Designing a helical minibinder against a DksA/TraR zinc finger protein

The chemical problem at this site is that greasy side chains lie among charged ones, so a binder has to cover hydrocarbon without burying a charge unpaired. The target is a DksA/TraR C4-type zinc finger domain-containing protein from Bacteroidota, and the starting binder has 67 residues. All structures and outcomes here are computed, with predicted interface quality standing in for measured affinity.

Target sequence: MDNQEVIDKIRAEIEKTEAQIIHYRELTKPISPENAIGRVSRMDAINNKSINESALRQAEQKFKSLKKVFEKAGSEDFGICVRCKKPIPVGRLMIRPESLLCVNCAQ

Starting binder: GRLTREEVFKQASEALDDMIRIIMGEARPLAARGASKEAIRRLIRERIKEYMSSFLSFFLRRLRRLQ

The predicted pose of the binder on its target:
């Protein structure tokens, strides 16, 4: 129904996600073992890097999905699960506009 | 189409359940890999902040449009 609102959100999310990818790439550069032990808990440094690496992978996948959904903008396929072809719930689209699957198929 | 009040609340409830499921799906693998409690809480807080704004704007707008 309100496809333009979702399309506008997708456009904004693409820009935001590009910035997030740049940010997380910077945060995932190698950590010096000597400096990590001497200044910051090594476990804290490893934990932060692991989380940022996971965030980078998620951002990259989100970007790919956003582009796929954006390619469908304005078509009859927009908002339709690519697996089962049923409508994706509007609440799911507003929370994660990059969604290509409905709740059931996403499990 | 136009939704009844009950349908809007049902959609909102389902969206909140989906939001929780999404956030836990992001947090569980990090916890399994040994991420600290503070790092997990920060992730969850960040996601709630991000998703709640869109959720409230959308569903409050729908509630205002009810007959």
């Amino acid at each position: 129904m309100d496809n333009q609102e979702v399309i506008d959100k997708i456009r904004a999310e693409i820009e935001k996600t590009e910035a997030q990818i740049i940010h997380y790439r910077e945060l995932t550069k190698p950590i010096s073992p000597e400096n990590a032990i001497g200044r910051v808990s090594r476990m804290d440094a490893i934990n932060n890097k692991s989380i940022n690496e996971s965030a980078l992978r998620q951002a990259e996948q989100k970007f790919k999905s956003l582009k796929k959904v954006f390619e469908k903008a304005g078509s009859e396929d927009f908002g339709i699960c690519v697996r089962c072809k049923k409508p994706i719930p509007v609440g799911r689209l507003m929370i994660r506009p990059e969604s290509l699957l409905c709740v059931n198929c996403a499990q | 189409g136009r939704l009844t009040r009950e349908e809007v609340f049902k959609q909102a409830s389902e969206a909140l359940d989906d939001m929780i499921r999404i956030i836990m799906g992001e947090a569980r693998p990090l916890a399994a890999r040994g991420a600290s409690k503070e790092a997990i809480r920060r992730l969850i807080r960040e996601r709630i902040k991000e998703y709640m704004s869109s959720f409230l704007s959308f569903f409050l707008r729908r509630l205002r449009r009810l007959q």

Every mutation is in the binder. Each mutant is built on the running best, initially the starting binder, and compared with it.

1. The first mutant changes leucine 30 to lysine and tyrosine 51 to phenylalanine. Leu30, in helix 1, rests against target Ile51, while the binder's Tyr51, in helix 2, meets target Ile95 and Arg96. Computed binding goes down, and no reliable pose emerges. A charge beside isoleucine could be costly, as could the missing hydroxyl.

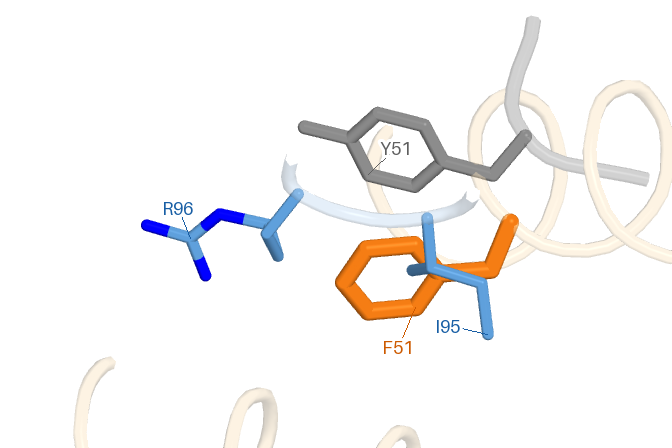
Tyrosine 51 to phenylalanine near target Ile95 and Arg96, with the old side chain gray, the new one orange and target residues blue. Each close-up shows one of several predicted models, with close polar atoms joined by dashes; a bond that most other predictions lack is treated as absent in the text.

2. Next come aspartate 18 to isoleucine, methionine 19 to tryptophan and phenylalanine 58 to alanine. Asp18 forms a salt bridge with target Arg92, Met19 touches target Ile95, and Phe58 covers target Val90 and Met94. This is a far poorer predicted binder, with no trustworthy placement. Crowding at 19 and a cavity at 58 are both plausible causes.

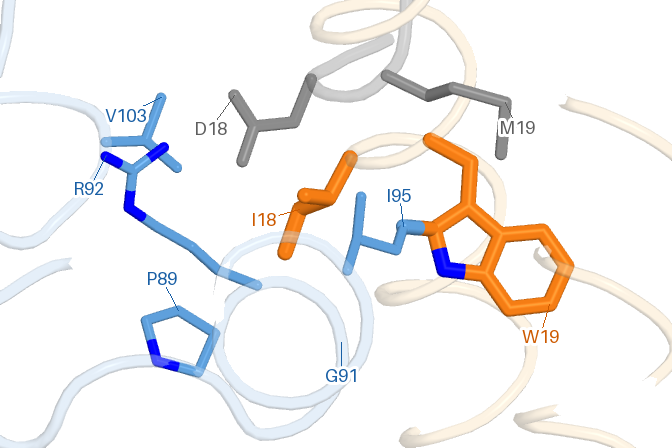
Aspartate 18 to isoleucine and methionine 19 to tryptophan near target Arg92 and Ile95.

3. This mutant combines methionine 19 to isoleucine, arginine 21 to glutamate and arginine 33 to alanine. Met19 contacts target Ile95, Arg21 grazes target Val103, and Arg33 lies near target Arg57. It comes out ahead in the prediction and becomes the running best. The pose shifts: Ile19 keeps Ile95, Glu21 brushes target Arg96, and binder Gln11 gains a hydrogen bond to the target's Gly91 backbone. Removing two positive charges from an arginine-bearing surface probably eases repulsion, though no mutation is tested alone.

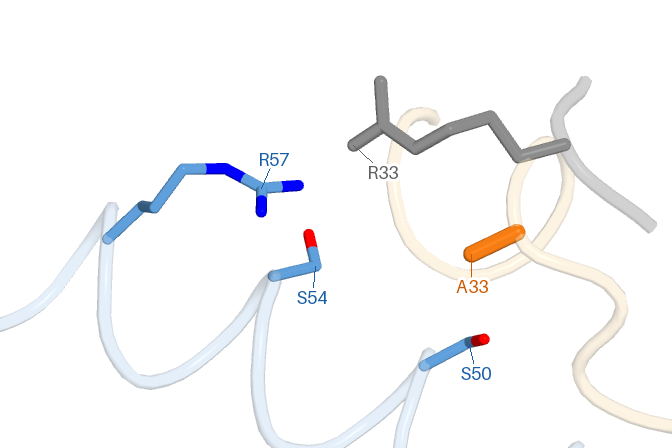
Arginine 33 to alanine near target Ser50, Ser54 and Arg57.

4. Here the mutations are proline 29 to alanine and serine 54 to threonine. Pro29 only skims target Ser54, and the binder's own Ser54 hydrogen-bonds to target Lys9. Computed binding goes up, so both are carried forward. Thr54 keeps that bond and also reaches target Met94. Its extra methyl may help, as may relieving helix 1 of a proline.

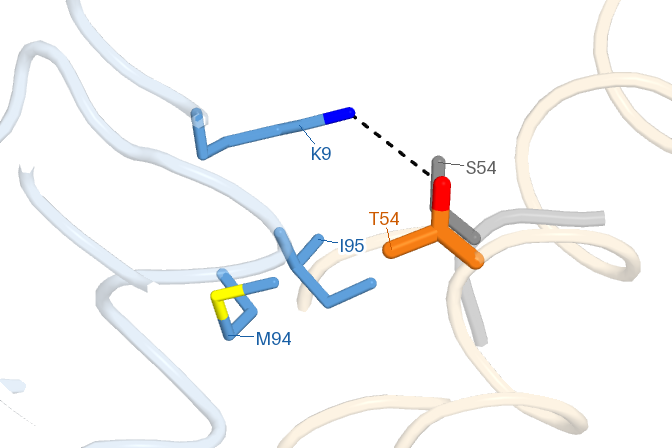
Serine 54 to threonine near target Lys9 and Met94.

5. Aspartate 18 to leucine is paired with isoleucine 19 to lysine. Asp18 now bridges target Arg92 and Arg96, and Ile19 leans on target Ile95. The mutant falls far behind in the prediction, leaving no credible pose. I suspect Lys19, which would put a positive charge on a hydrophobic contact near those arginines, but Leu18 could contribute.

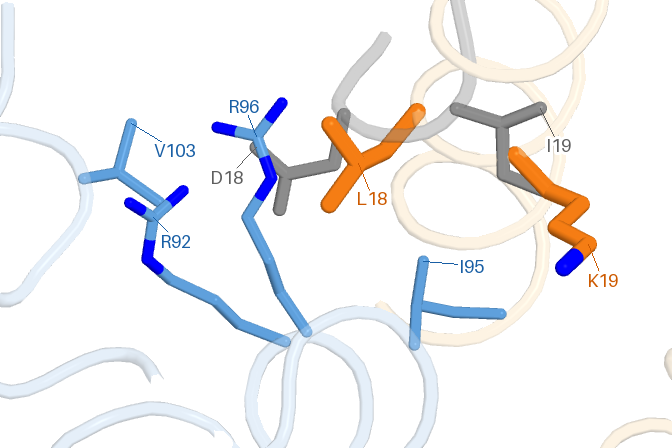
Aspartate 18 to leucine and isoleucine 19 to lysine near target Arg92, Ile95 and Arg96.

6. Now take alanine 33 to glycine with phenylalanine 58 to tryptophan. Ala33 touches target Ile51 and makes a backbone hydrogen bond to target Ser50, while Phe58 contacts target Glu5, Val90, Gly91 and Met94. The result is a poorer predicted binder. Gly33 has no lasting contact, Trp58 loses Glu5, and binder Gln11 loses its hydrogen bond. Glycine may loosen the helix end, and the larger ring may displace its neighbors.

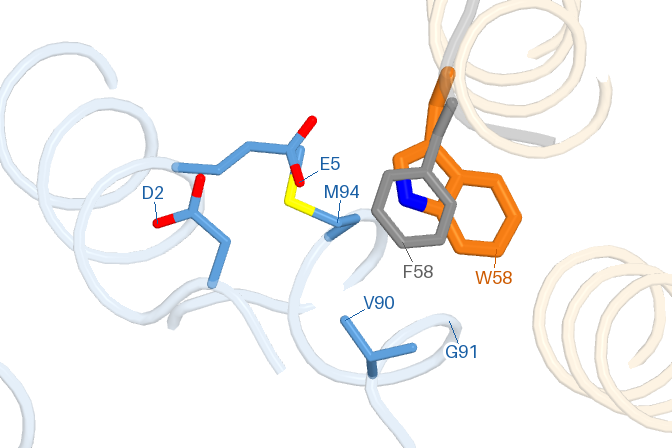
Phenylalanine 58 to tryptophan near target Glu5, Val90, Gly91 and Met94.

7. Glutamine 11 to leucine is tried alone. Gln11, in helix 1, sits against target Pro89 and hydrogen-bonds to the target's Gly91 backbone. Computed binding drops sharply. Leu11 hardly reaches target Pro89 and Val90, and the binder loses contacts with target Arg96, Met94 and Asp2. Leucine cannot make the hydrogen bond, but the scattered losses suggest that its shape also unsettles the fit.

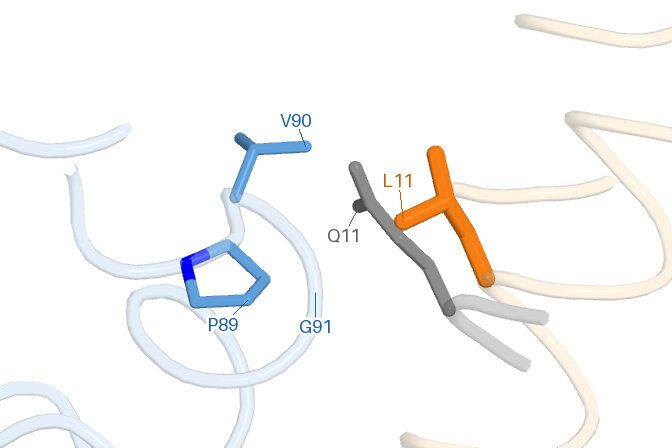
Glutamine 11 to leucine near target Pro89, Val90 and Gly91.

8. This mutant takes alanine 15 to leucine and phenylalanine 58 to methionine. Ala15 makes glancing contact with target Gly91 and Ile95, while Phe58 spans target Glu5, Val90, Gly91 and Met94. It comes out behind in the prediction. Leu15 packs against both its neighbors, but Met58 retains only Val90, and binder Glu21 loses a salt bridge to target Arg96. A flexible chain may cover this patch less well than a flat ring, or Leu15 may wedge the surfaces apart.

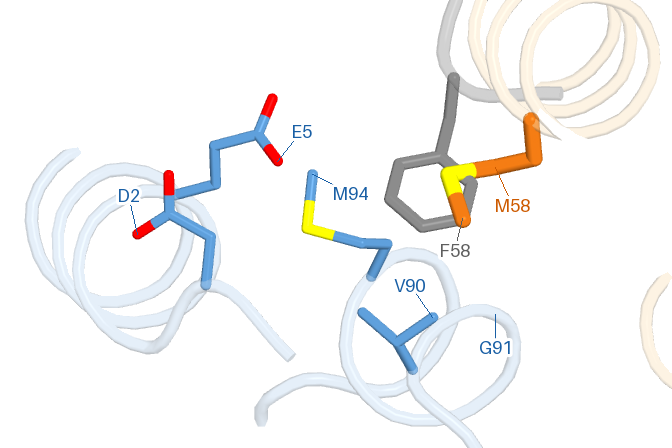
Phenylalanine 58 to methionine near target Val90, Gly91 and Met94.

9. Glutamine 11 to leucine is combined with alanine 35 to phenylalanine. Gln11 engages target Pro89 and Gly91, and Ala35, in the binder's loop, touches target Ile51. Computed binding goes down steeply, with no dependable pose. Leu11 already does badly alone, so this says little about Phe35.

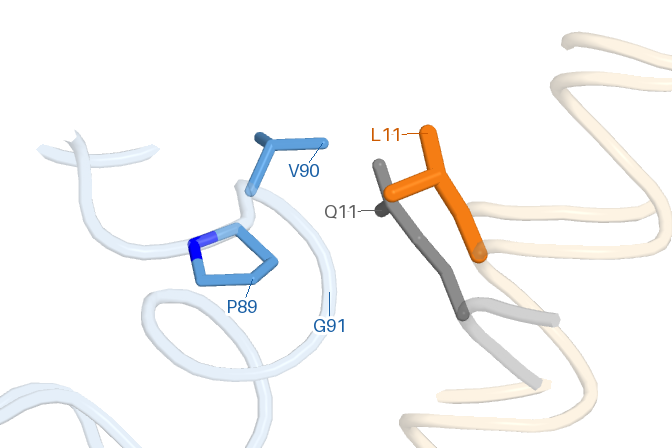
Glutamine 11 to leucine near target Pro89, Val90 and Gly91.

10. The next pair is aspartate 18 to isoleucine and phenylalanine 58 to tryptophan. Asp18 pairs with target Arg92 and Arg96, and Phe58 lies across target Glu5, Val90, Gly91 and Met94. The prediction puts this mutant behind. Ile18 touches both arginines and target Ile95 but forms no salt bridges, while Trp58 keeps only Gly91 and Met94. Both tryptophan 58 mutants lose coverage, which suggests an awkward ring, though neither isolates it.

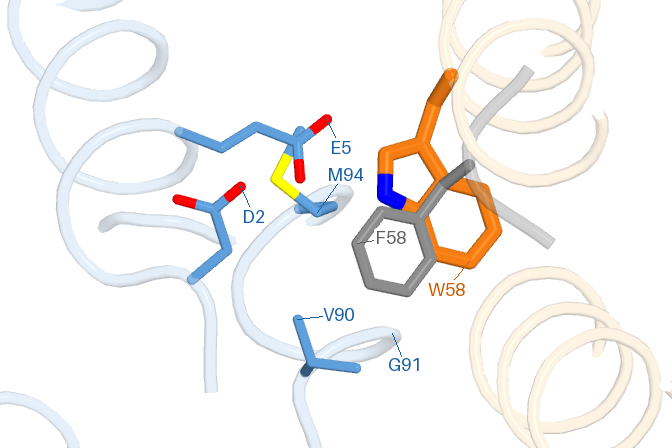
Phenylalanine 58 to tryptophan near target Val90, Gly91 and Met94.

11. Aspartate 18 to alanine is a single mutation at the residue bridging target Arg92 and Arg96. It gives a far better predicted binder and the new running best. Ala18 nestles against target Ile95 and Arg96. Binder Gln11 trades Pro89 and its hydrogen bond for contact with target Val90, while binder Glu14 gains target Pro89 and a hydrogen bond to the Val90 backbone. A small, helix-friendly residue probably seats better here and avoids the cost of stripping water from a carboxylate.

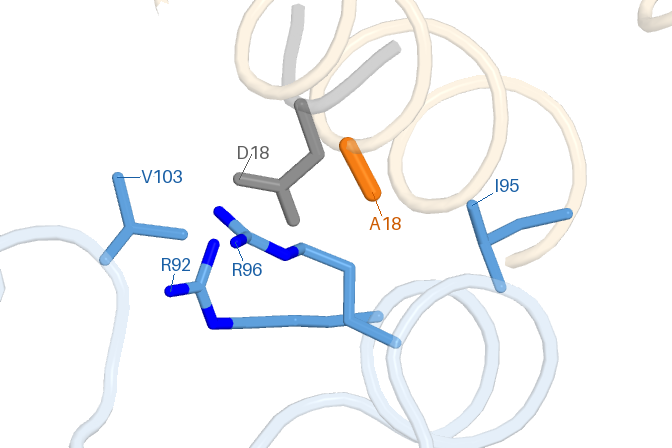
Aspartate 18 to alanine near target Arg92, Ile95 and Arg96.

12. Glutamate 21 to leucine alters the helix 1 residue that now forms salt bridges with target Arg92 and Arg96. Computed binding falls a long way. Leu21 merely brushes target Arg92 and Val103, and binder Ala18 loses Arg96. With Asp18 gone, Glu21 is likely the arginines' main charge partner, a role hydrocarbon cannot fill.

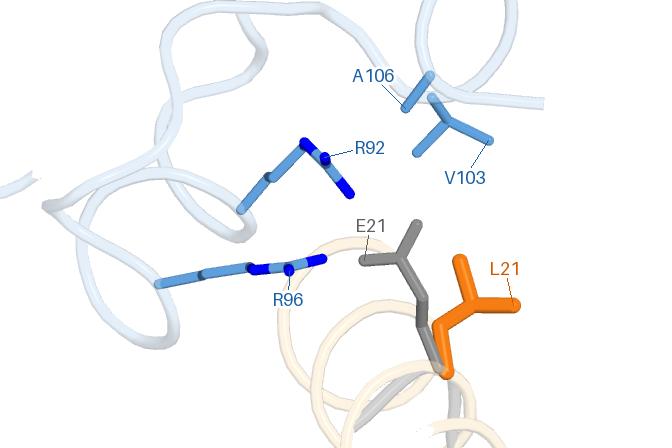
Glutamate 21 to leucine near target Arg92, Arg96 and Val103.

13. Glutamine 11 to arginine comes with glutamate 21 to isoleucine. Gln11 touches target Val90, and Glu21 holds target Arg92 and Arg96. This mutant ends up far behind in the prediction. Arg11 still meets Val90, but Ile21 only grazes target Val103. The missing salt bridges could account for the drop, so arginine's own effect is unclear.

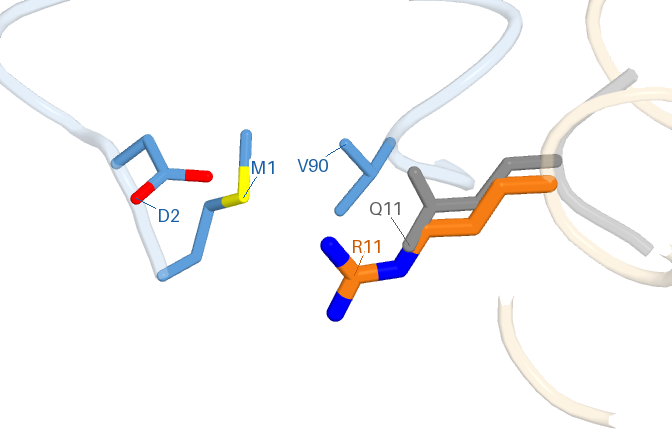
Glutamine 11 to arginine near target Met1, Asp2 and Val90.

14. The mutations here are alanine 18 to glutamine, glutamate 21 to tyrosine and arginine 61 to alanine. Ala18 contacts target Ile95 and Arg96, Glu21 pairs with target Arg92 and Arg96, and Arg61 bridges to target Glu5. Together they make a much poorer predicted binder. Gln18 hydrogen-bonds to Arg92, but Tyr21 finds no stable partner and Ala61 scarcely reaches Glu5. Losing Glu21 is again the likeliest cause, though the others may add to it.

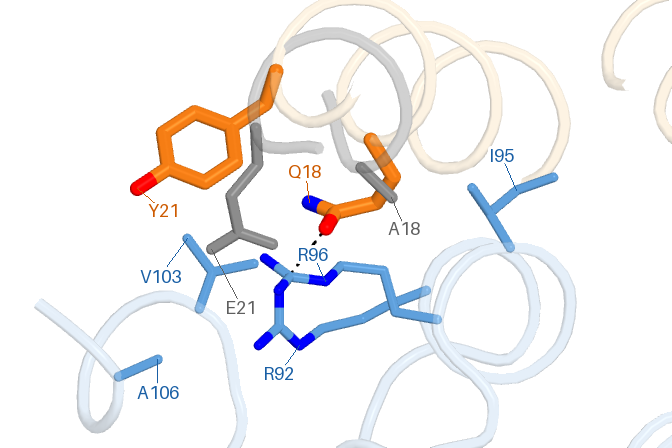
Alanine 18 to glutamine and glutamate 21 to tyrosine near target Arg92, Ile95 and Arg96.

15. Alanine 18 to serine is joined by alanine 29 to valine. Ala18 sits against target Ile95 and Arg96, while Ala29 lightly touches target Ser54 and Gln58. Computed binding goes down. Ser18 adds target Arg92 and Val29 packs against Gln58, but binder Glu14 loses its hydrogen bond to target Val90. The contacts give no clear explanation, although both new residues favor helices less than alanine does.

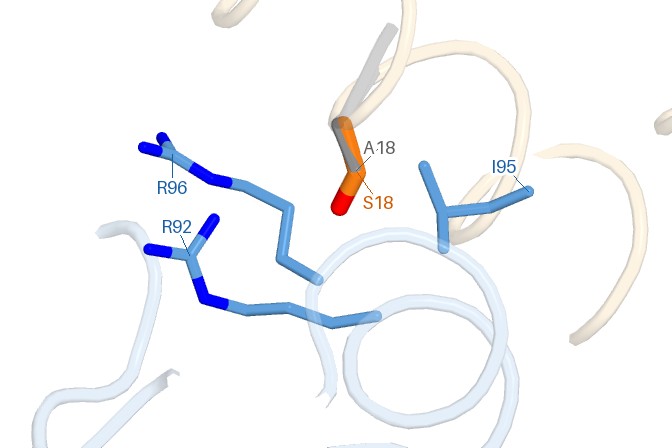
Alanine 18 to serine near target Arg92, Ile95 and Arg96.

16. In helix 2, the mutations are arginine 61 to lysine and arginine 62 to serine. Both arginines form salt bridges with target Glu5. Computed binding is essentially unchanged, and the running best stays. Lys61 maintains a bridge while Ser62 makes no regular contact, so one positive partner for Glu5 may suffice.

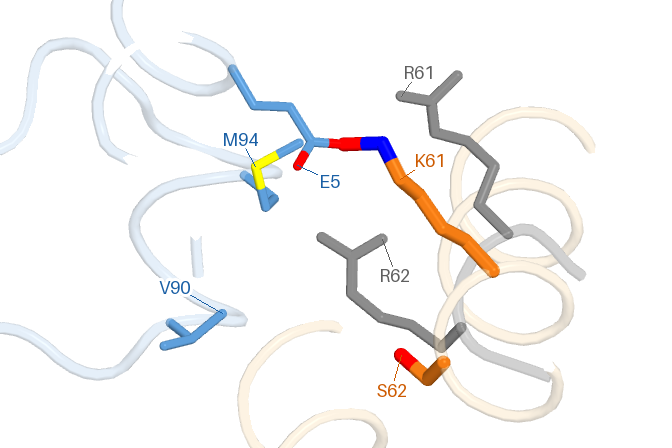
Arginine 61 to lysine and arginine 62 to serine near target Glu5.

17. Glutamine 11 to proline changes a residue resting on target Val90. The mutant comes out about level in the prediction and is not kept. Pro11 preserves that contact, although binder Glu21 packs less against target Arg96. Gln11 has already given up its hydrogen bond in this pose, which may be why its amide is dispensable.

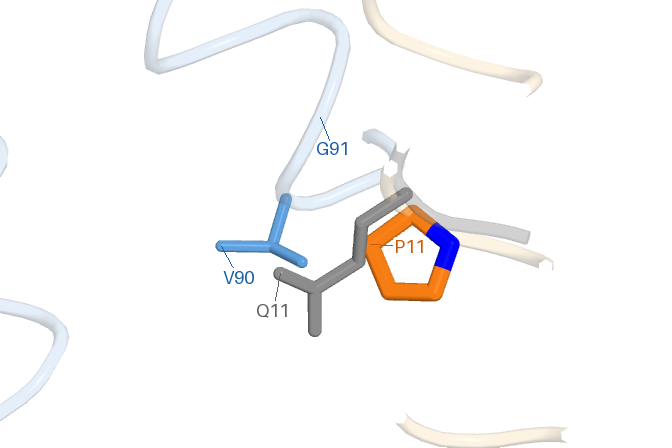
Glutamine 11 to proline near target Val90 and Gly91.

18. This mutant has glutamate 14 to aspartate and isoleucine 22 to threonine. Glu14 touches target Pro89 and Gly91 and hydrogen-bonds to the target backbone at Val90 and Gly91, while Ile22 lies against target Arg96. It is a better predicted binder and becomes the running best. Asp14 keeps the packing without the hydrogen bonds, and Thr22 hydrogen-bonds to Arg96. A hydroxyl plausibly suits that arginine better than hydrocarbon does, but the two mutations share the credit.

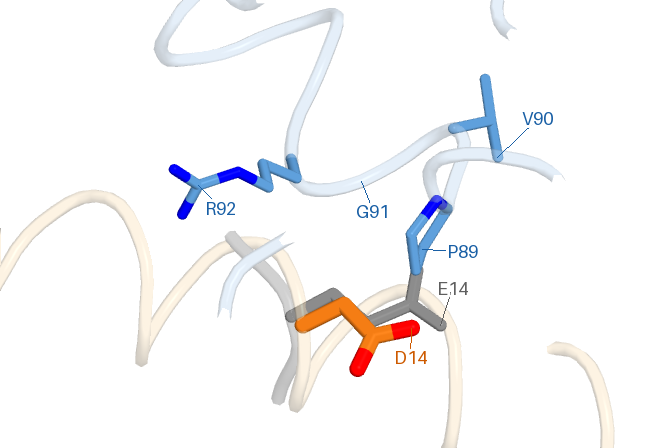
Glutamate 14 to aspartate near target Pro89, Val90 and Gly91.

19. Isoleucine 19 to valine is tested with arginine 41 to glutamate. Ile19 contacts target Ile95, whereas Arg41, in helix 2, has no consistent target partner. Computed binding holds roughly steady, and neither mutation is kept. Val19 still reaches Ile95, though binder Asp14 loses target Gly91. A smaller branched side chain appears adequate at 19.

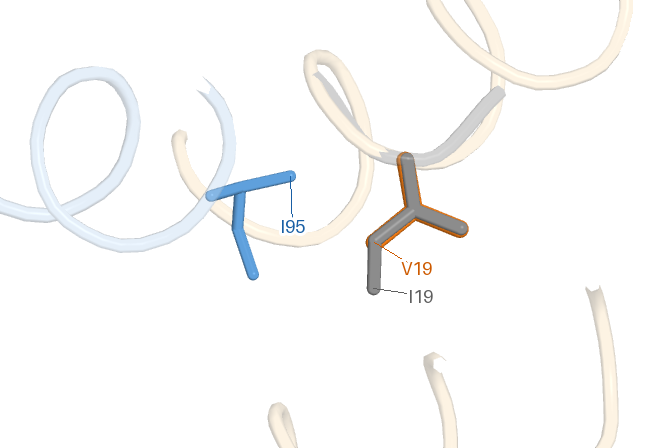
Isoleucine 19 to valine near target Ile95.

The overall best is mutant 18, a far better predicted binder than the start, with a confidently modelled interface. It carries Asp14, Ala18, Ile19, Glu21, Thr22, Ala29, Ala33 and Thr54.

Final binder: GRLTREEVFKQASDALDAIIETIMGEARALAAAGASKEAIRRLIRERIKEYMSTFLSFFLRRLRRLQ

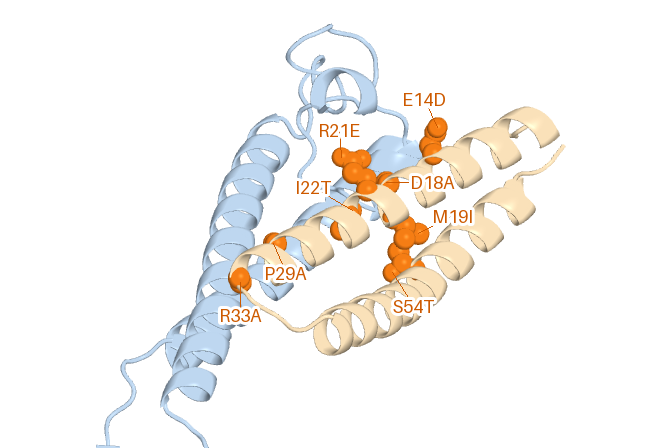
The whole final complex, with the target pale blue, the binder pale orange and side chains that differ from the start as orange spheres.

The predictions favor a binder that covers the target's stretch from Pro89 to Arg96 with close-fitting side chains and pairs the charges around it. The clearest preferences are alanine at binder position 18, against target Ile95, and glutamate at 21, facing target Arg92 and Arg96. The best model also has a branched hydrophobic residue at binder 19 and tyrosine at 51 on target Ile95, phenylalanine at 58 over target Gly91 and Met94, and threonine at 22 bonded to target Arg96. At the edges, binder Leu30, Ala33 and Ala35 surround target Ile51, binder Glu50 pairs with target Lys16, and basic residues at binder 61, 62 and 65 meet target Glu5 and Asp2.

The predictions most clearly disfavor leucine at binder 11 and replacing Glu21 with a hydrophobic residue. On weaker evidence from combined mutations, they also argue against replacing Phe58, putting lysine on the hydrophobic contacts at 19 or 30, and aiming binder arginines at the target's own.